The target is the tail assembly protein Gp24 from Mycobacterium phage L5, or possibly one domain of it.

Target sequence: MTNVFTIDAFREEVKKKYAPVLIGLSDDVTVELKPLLKLGQKAREAVVEVFKEFADIPDLEEDDDDELVDEYSLQVCDIIAKAFRLIATKPKKLIAALDEEPDPRIRAELYAAVLNTWKRETQLGEAAPSPS

The starting design is a 64-residue minibinder: RKLFGFDKVEILRFDSLLFVEVNDDATNEEVRDFQSDIISKVKNEKTKKKLSKYFSEFIEKYEQ

Folding the sequences together gives this model.
């Protein structure tokens, strides 16, 4: 038997849209990120405005020194933290765990990894950026 | 060089998709206004050009 689609398989796919994204912290603590469909309208509008703030961060230049890269990384963390305060059930715990990393560049990569996981699971970002 | 794991252009493109999803009764003009606001805040011309291209392609697909 091949390629039989079932209603149960469709039901599971639909339910993924409502499932929280689970982020395990280092000490068996789990934080939930609410899927878009579980956010209220005000929270969804606020997330849109938070992501727009990335337009204000200056672009990195290829020759920028480590201090400028660190400053850029911390700005990225600050904006993503605002998003976590809107989408996470325990944002203070999540942010505190990520902030345990002292290297700003590694910290920003951790913030971005969590956010990218949420974006991927919301299925809005399913299309990759198109090349020209 | 890019910060690994973070892409500003990809995030701003995602924000435009999110705007449309969140505001499901938005007119084409309102979508274009949102996109223009994003572009006006970006200072780097290469980044503006890349965003403008993505937004133009989005509008064509949206209006189909």
């Amino acid at each position: 038997m091949t390629n039989v689609f079932t209603i149960d398989a469709f039901r599971e796919e639909v339910k993924k849209k409502y499932a929280p994204v689970l982020i395990g912290l280092s000490d068996d603590v789990t934080v939930e990120l609410k899927p878009l469909l579980k956010l209220g309208q005000k929270a969804r509008e606020a997330v849109v405005e938070v992501f727009k703030e990335f337009a204000d961060i200056p672009d990195l230049e290829e020759d920028d020194d480590d201090e400028l890269v660190d400053e850029y990384s911390l700005q990225v963390c600050d904006i993503i933290a605002k998003a976590f305060r809107l989408i996470a059930t325990k944002p203070k715990k999540l942010i505190a765990a990520l902030d345990e990393e002292p290297d700003p560049r590694i910290r920003a990569e951790l913030y971005a990894a969590v956010l990218n996981t949420w974006k991927r699971e919301t299925q809005l970002g399913e299309a990759a950026p198109s090349p020209s | 060089r890019k910060l690994f794991g973070f892409d500003k252009v990809e995030i701003l493109r995602f924000d435009s998709l999110l705007f449309v999803e969140v505001n499901d009764d938005a007119t084409n003009e309102e979508v274009r206004d949102f996109q223009s606001d994003i572009i006006s805040k970006v200072k780097n011309e290469k980044t503006k050009k890349k965003l403008s291209k993505y937004f133009s392609e989005f509008i064509e697909k949206y209006e189909q």

The site on Gp24 is mostly helical. It includes hydrophobic residues such as V48, F51, F54 and L115, charged ones such as K52 and K119, and an acidic loop from I57 to E62. All structures and outcomes here are computed predictions, with no experimental confirmation.

## Round 1

Problem: Do F4K, G5M, F14R and N44K together improve or worsen predicted binding? Binder F4 touches target E109, G5 hydrogen-bonds through its backbone to N116, F14 lies against F51, W118, K119 and L124, and N44 meets D59.

Solution: They worsen it greatly, and the binder can no longer be placed reliably. Putting a charge in F14's largely hydrophobic surroundings is a plausible cause, though that substitution is not isolated.

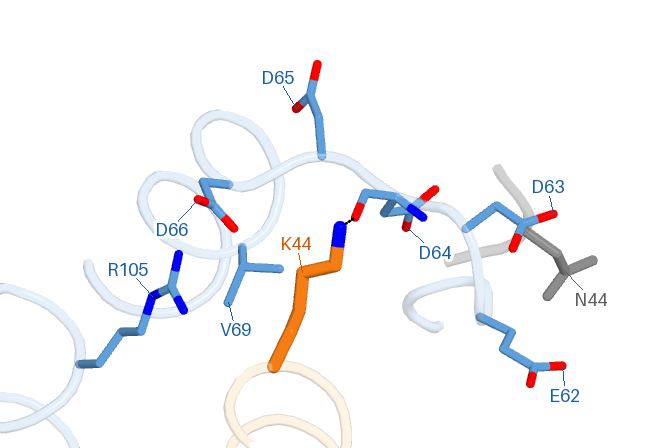
N44K near target E62 to D66, with the old binder overlaid on the new pose, the old side chain gray, the new orange and target residues blue. Here and below, any dashes link polar atoms that lie close in one sampled model; the text counts only contacts that most of the models share.

## Round 2

Problem: Binder R1 sits near the like-charged target R105. Determine whether R1N retains, exceeds or falls short of the predicted binding of the running best.

Solution: It retains it, and the starting design stays. Asparagine only grazes target L60, while binder E10 loses its salt bridge to target K119. Any relief from repulsion appears small or offset.

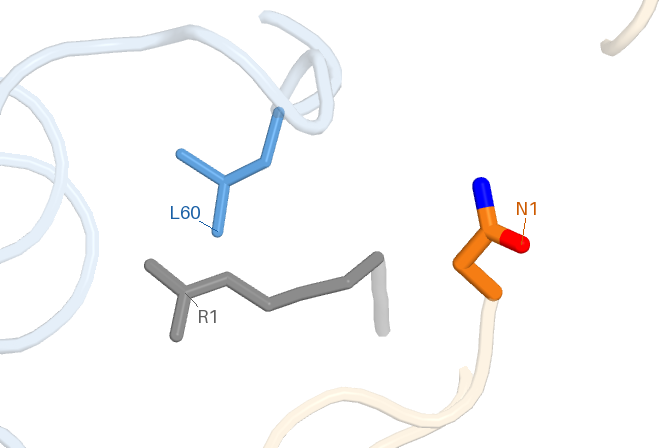
R1N beside target L60, with the old binder overlaid on the new pose.

## Round 3

Problem: The backbone of binder G5 hydrogen-bonds to target N116. Does predicted binding get worse or better with G5F?

Solution: Most likely neither, so glycine stays. The ring rests on target E109 and A112, but the hydrogen bond disappears, suggesting an even trade.

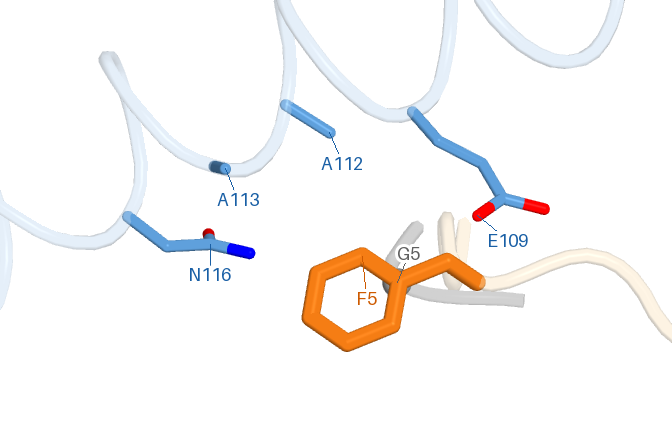
G5F with target E109, A112, A113 and N116.

## Round 4

Problem: Binder I11, in the first helix, contacts target F51, F54 and K119. Is I11L predicted to strengthen or weaken binding?

Solution: It is predicted to weaken it. Leucine keeps F51 and F54 but loses K119, and binder F6 loses target F54 and V76. Since leucine and isoleucine are similarly hydrophobic, shape probably matters here.

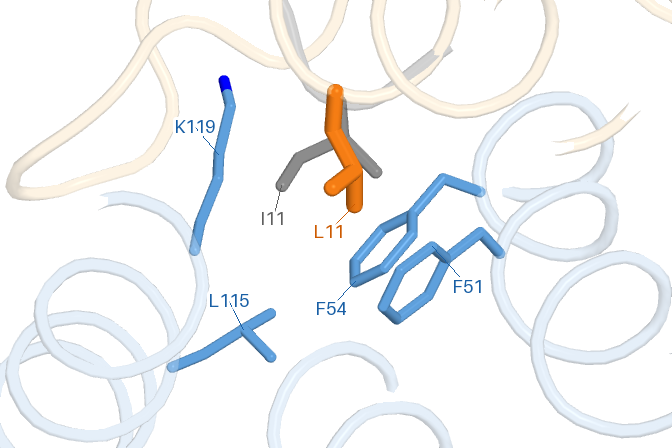
I11L among target F51, F54, L115 and K119.

## Round 5

Problem: Binder R13, in the first helix, only brushes target S130. Can you tell whether R13Q improves or worsens predicted binding?

Solution: Neither; it looks neutral and is not kept. Glutamine makes no lasting contact with the target, consistent with a peripheral position.

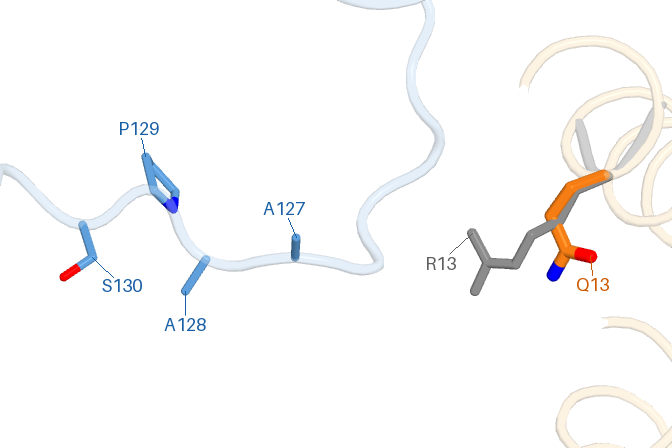
R13Q near target A127, A128, P129 and S130.

## Round 6

Problem: Determine whether L3Q, F34Q, I38M and K41D together retain, exceed or fall short of the running best's predicted binding. Binder L3 touches target Y72. In the binder's second helix, F34 meets target V48 and K52, I38 meets K52, and K41 meets A55.

Solution: They fall far short, leaving no dependable bound arrangement. Lost hydrophobic packing, or a new negative charge near target D56, could contribute, but the effects cannot be separated.

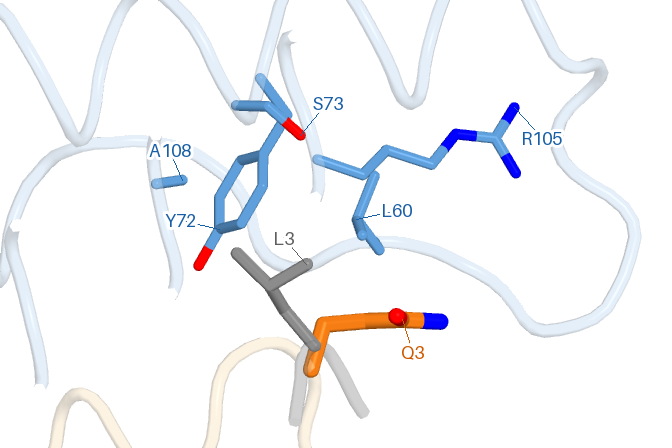
L3Q with target L60, Y72, S73, R105 and A108.

## Round 7

Problem: Binder I11 lies against target F51, F54 and K119. Does predicted binding get worse or better with I11M?

Solution: Better, most likely, and this becomes the running best. Methionine keeps F51 and F54 and also reaches target L115. Its longer, flexible, unbranched chain probably fits a space that isoleucine and leucine fill less well.

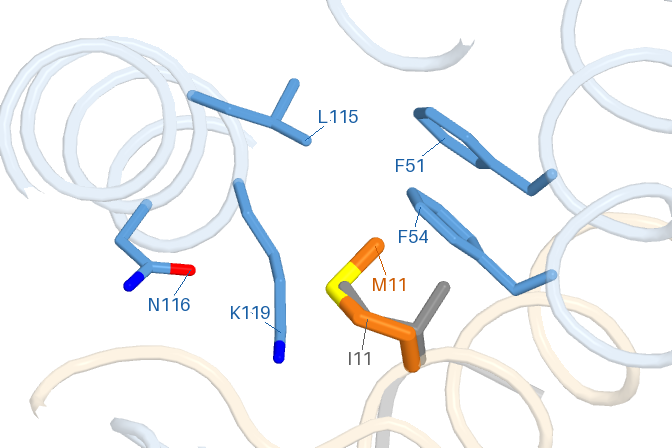
I11M among target F51, F54, L115 and K119.

## Round 8

Problem: Binder F4, in the opening loop, rests on target E109. Is F4K predicted to strengthen or weaken binding?

Solution: Neither; predicted binding stays about the same, and F4 remains. Lysine still touches E109 and adds a backbone hydrogen bond to it, so an aromatic ring seems unnecessary here.

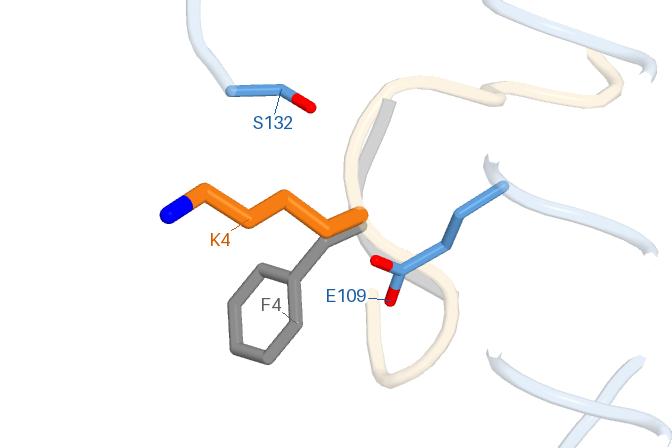
F4K with target E109 and S132.

## Round 9

Problem: Do the loop substitutions R1Q, K2N, F4P and N23Y together improve or worsen predicted binding? Binder R1 grazes target E62, K2 has no stable partner, F4 touches E109, and N23 brushes Q41 and E45.

Solution: They improve it slightly, and all are carried forward. Binder Q1 lies along target L60, E61 and E62, and Y23 rests on E45, while N2 and P4 make only glancing contact. Binder K41 also gains a salt bridge to target D56. Closer packing at both ends of the first helix may help, but no single substitution can take the credit.

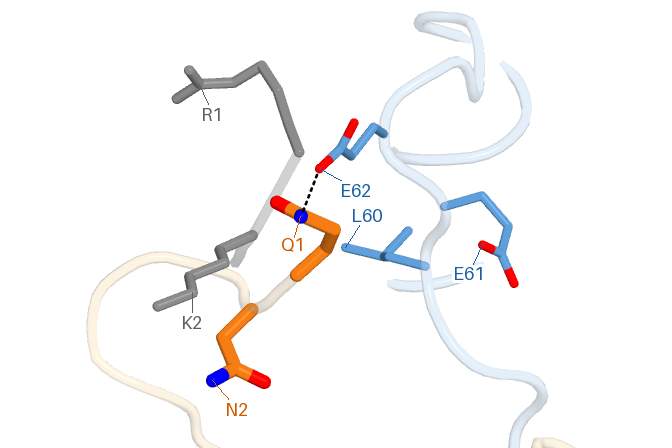
R1Q and K2N beside target L60, E61 and E62, with the old binder overlaid on the new pose.

## Round 10

Problem: Binder R32, in the second helix, has no persistent target contact. Determine whether R32K retains, exceeds or falls short of the running best's predicted binding.

Solution: It retains it and is not adopted. Lysine also stays clear of the target, and preserving the charge probably leaves little changed.

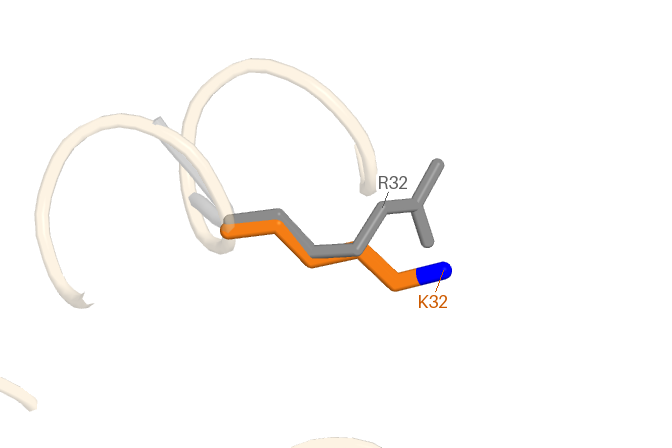
R32K, with no target residue close enough to draw.

## Round 11

Problem: Does predicted binding get worse or better with Q1V, D15M, V22Y and Y23K together? Binder Q1 touches target L60 to E62, and Y23 touches E45. In the first helix, D15 contacts target V48 and F51 and hydrogen-bonds to the K52 backbone, while V22 contacts R44, E45 and V48 and bonds through its backbone to Q41.

Solution: Far worse, most likely. Binder M15 loses the hydrogen bond, Y22 shifts toward target L36, L37 and L124, and K23 leaves E45, although V1 gains a backbone bond with L60. Binder positions 15, 19 and 22 all lose target V48, suggesting a less well seated helix, but the responsible substitution is unknown.

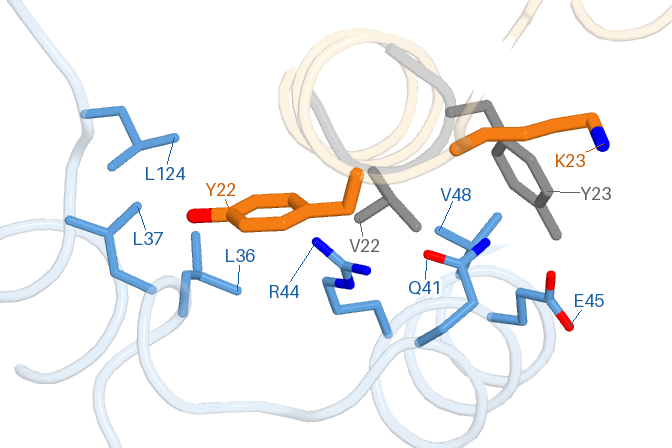
V22Y and Y23K with target L36, L37, Q41, R44, E45, V48 and L124.

## Round 12

Problem: Binder K41, in the second helix, contacts target K52 and A55 and forms a salt bridge with D56. Is K41L predicted to strengthen or weaken binding?

Solution: Neither; predicted binding holds steady, and lysine stays. Leucine preserves the packing, and binder K43 takes up the salt bridge with target D56, which may compensate.

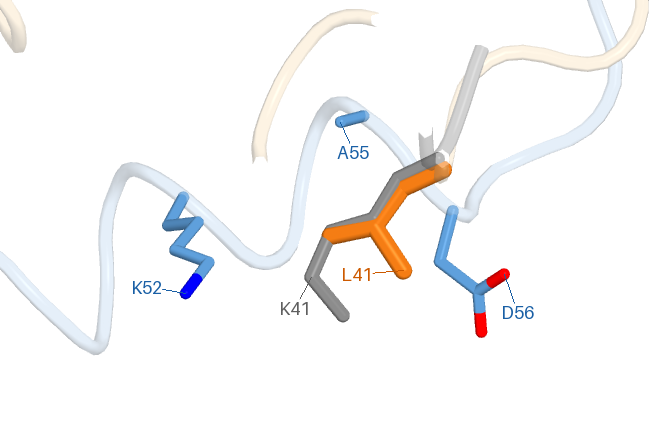
K41L beside target K52, A55 and D56.

## Round 13

Problem: Binder I38, in the second helix, leans on target K52. Can you tell whether I38Y improves or worsens predicted binding?

Solution: It worsens it greatly. Tyrosine still touches K52, but binder F34 loses that residue, L12 loses target F54, and E10 loses its salt bridge to target K119. The bulky ring may disturb how both helices sit, outweighing new contacts from binder R13 to target A128 and S130.

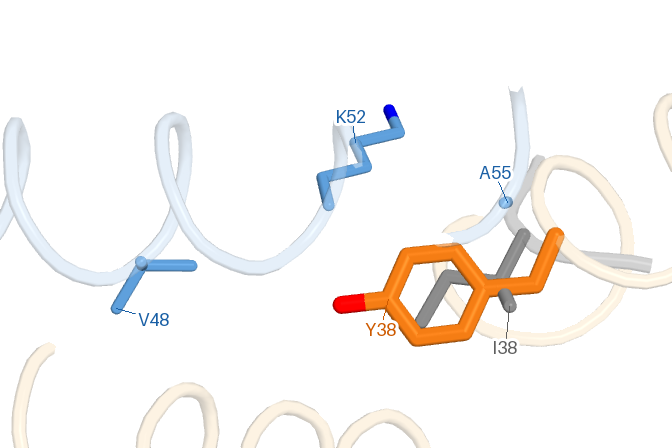
I38Y with target V48, K52 and A55.

## Round 14

Problem: Binder Q1 lies along target L60, E61 and E62. Determine whether Q1R retains, exceeds or falls short of the running best's predicted binding.

Solution: It retains it, and glutamine stays. Arginine hydrogen-bonds to the backbones of target L60 and E62 but approaches the positive R105, effects that may cancel. This reversal suggests that R1Q was not essential to the gain in round 9.

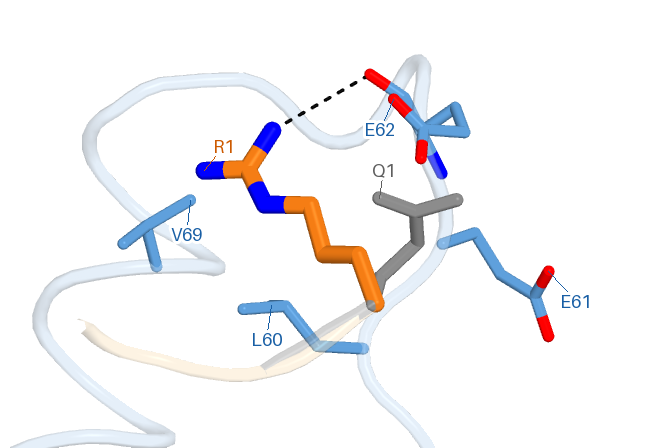
Q1R with target L60, E61, E62 and V69.

## Round 15

Problem: Binder N28, in the second helix, makes no lasting target contact. Does predicted binding get worse or better with N28A?

Solution: Slightly better, most likely, and it is kept. Alanine has no stable target partner either, so contacts do not explain the gain. Its preference for helices might steady the binder's fold.

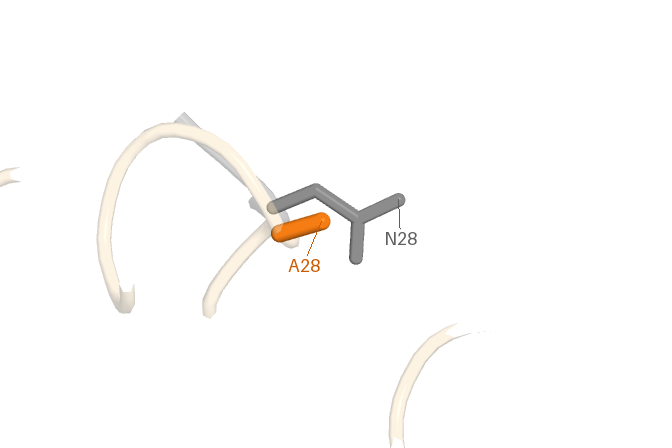
N28A, with no target residue near enough to show.

## The final design

The best design overall carries R1Q, K2N, F4P, I11M, N23Y and N28A. It is predicted to bind far better than the start, with a confidently modelled interface.

Final sequence: QNLPGFDKVEMLRFDSLLFVEVYDDATAEEVRDFQSDIISKVKNEKTKKKLSKYFSEFIEKYEQ

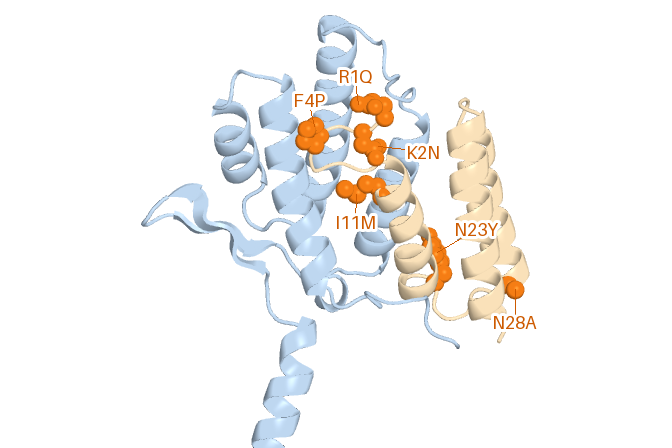
The whole final complex, with the target pale blue, the binder pale orange and side chains that differ from the start as orange spheres.

The predictions favor a largely hydrophobic helix face, with binder M11, L12, F14, L18, F19 and V22 covering target L36, V48, F51, F54 and L124. At position 11, flexible methionine does better than either branched residue examined. Binder L3 and F6 extend the packing to target Y72, while F34 and I38 lie against target K52. Polar links complete the interface: binder D15 bonds to the backbone of target K52, and binder K8 and D37 form salt bridges with target D59 and K52, respectively.

Binder positions 1, 4, 5, 13, 32 and 41 tolerate the single substitutions tried. The predictions disfavor leucine at 11 and bulky tyrosine at 38. Less certainly, because these changes came in groups, they argue against placing a charge at 14, making 34 polar, or replacing D15 and V22 with larger side chains.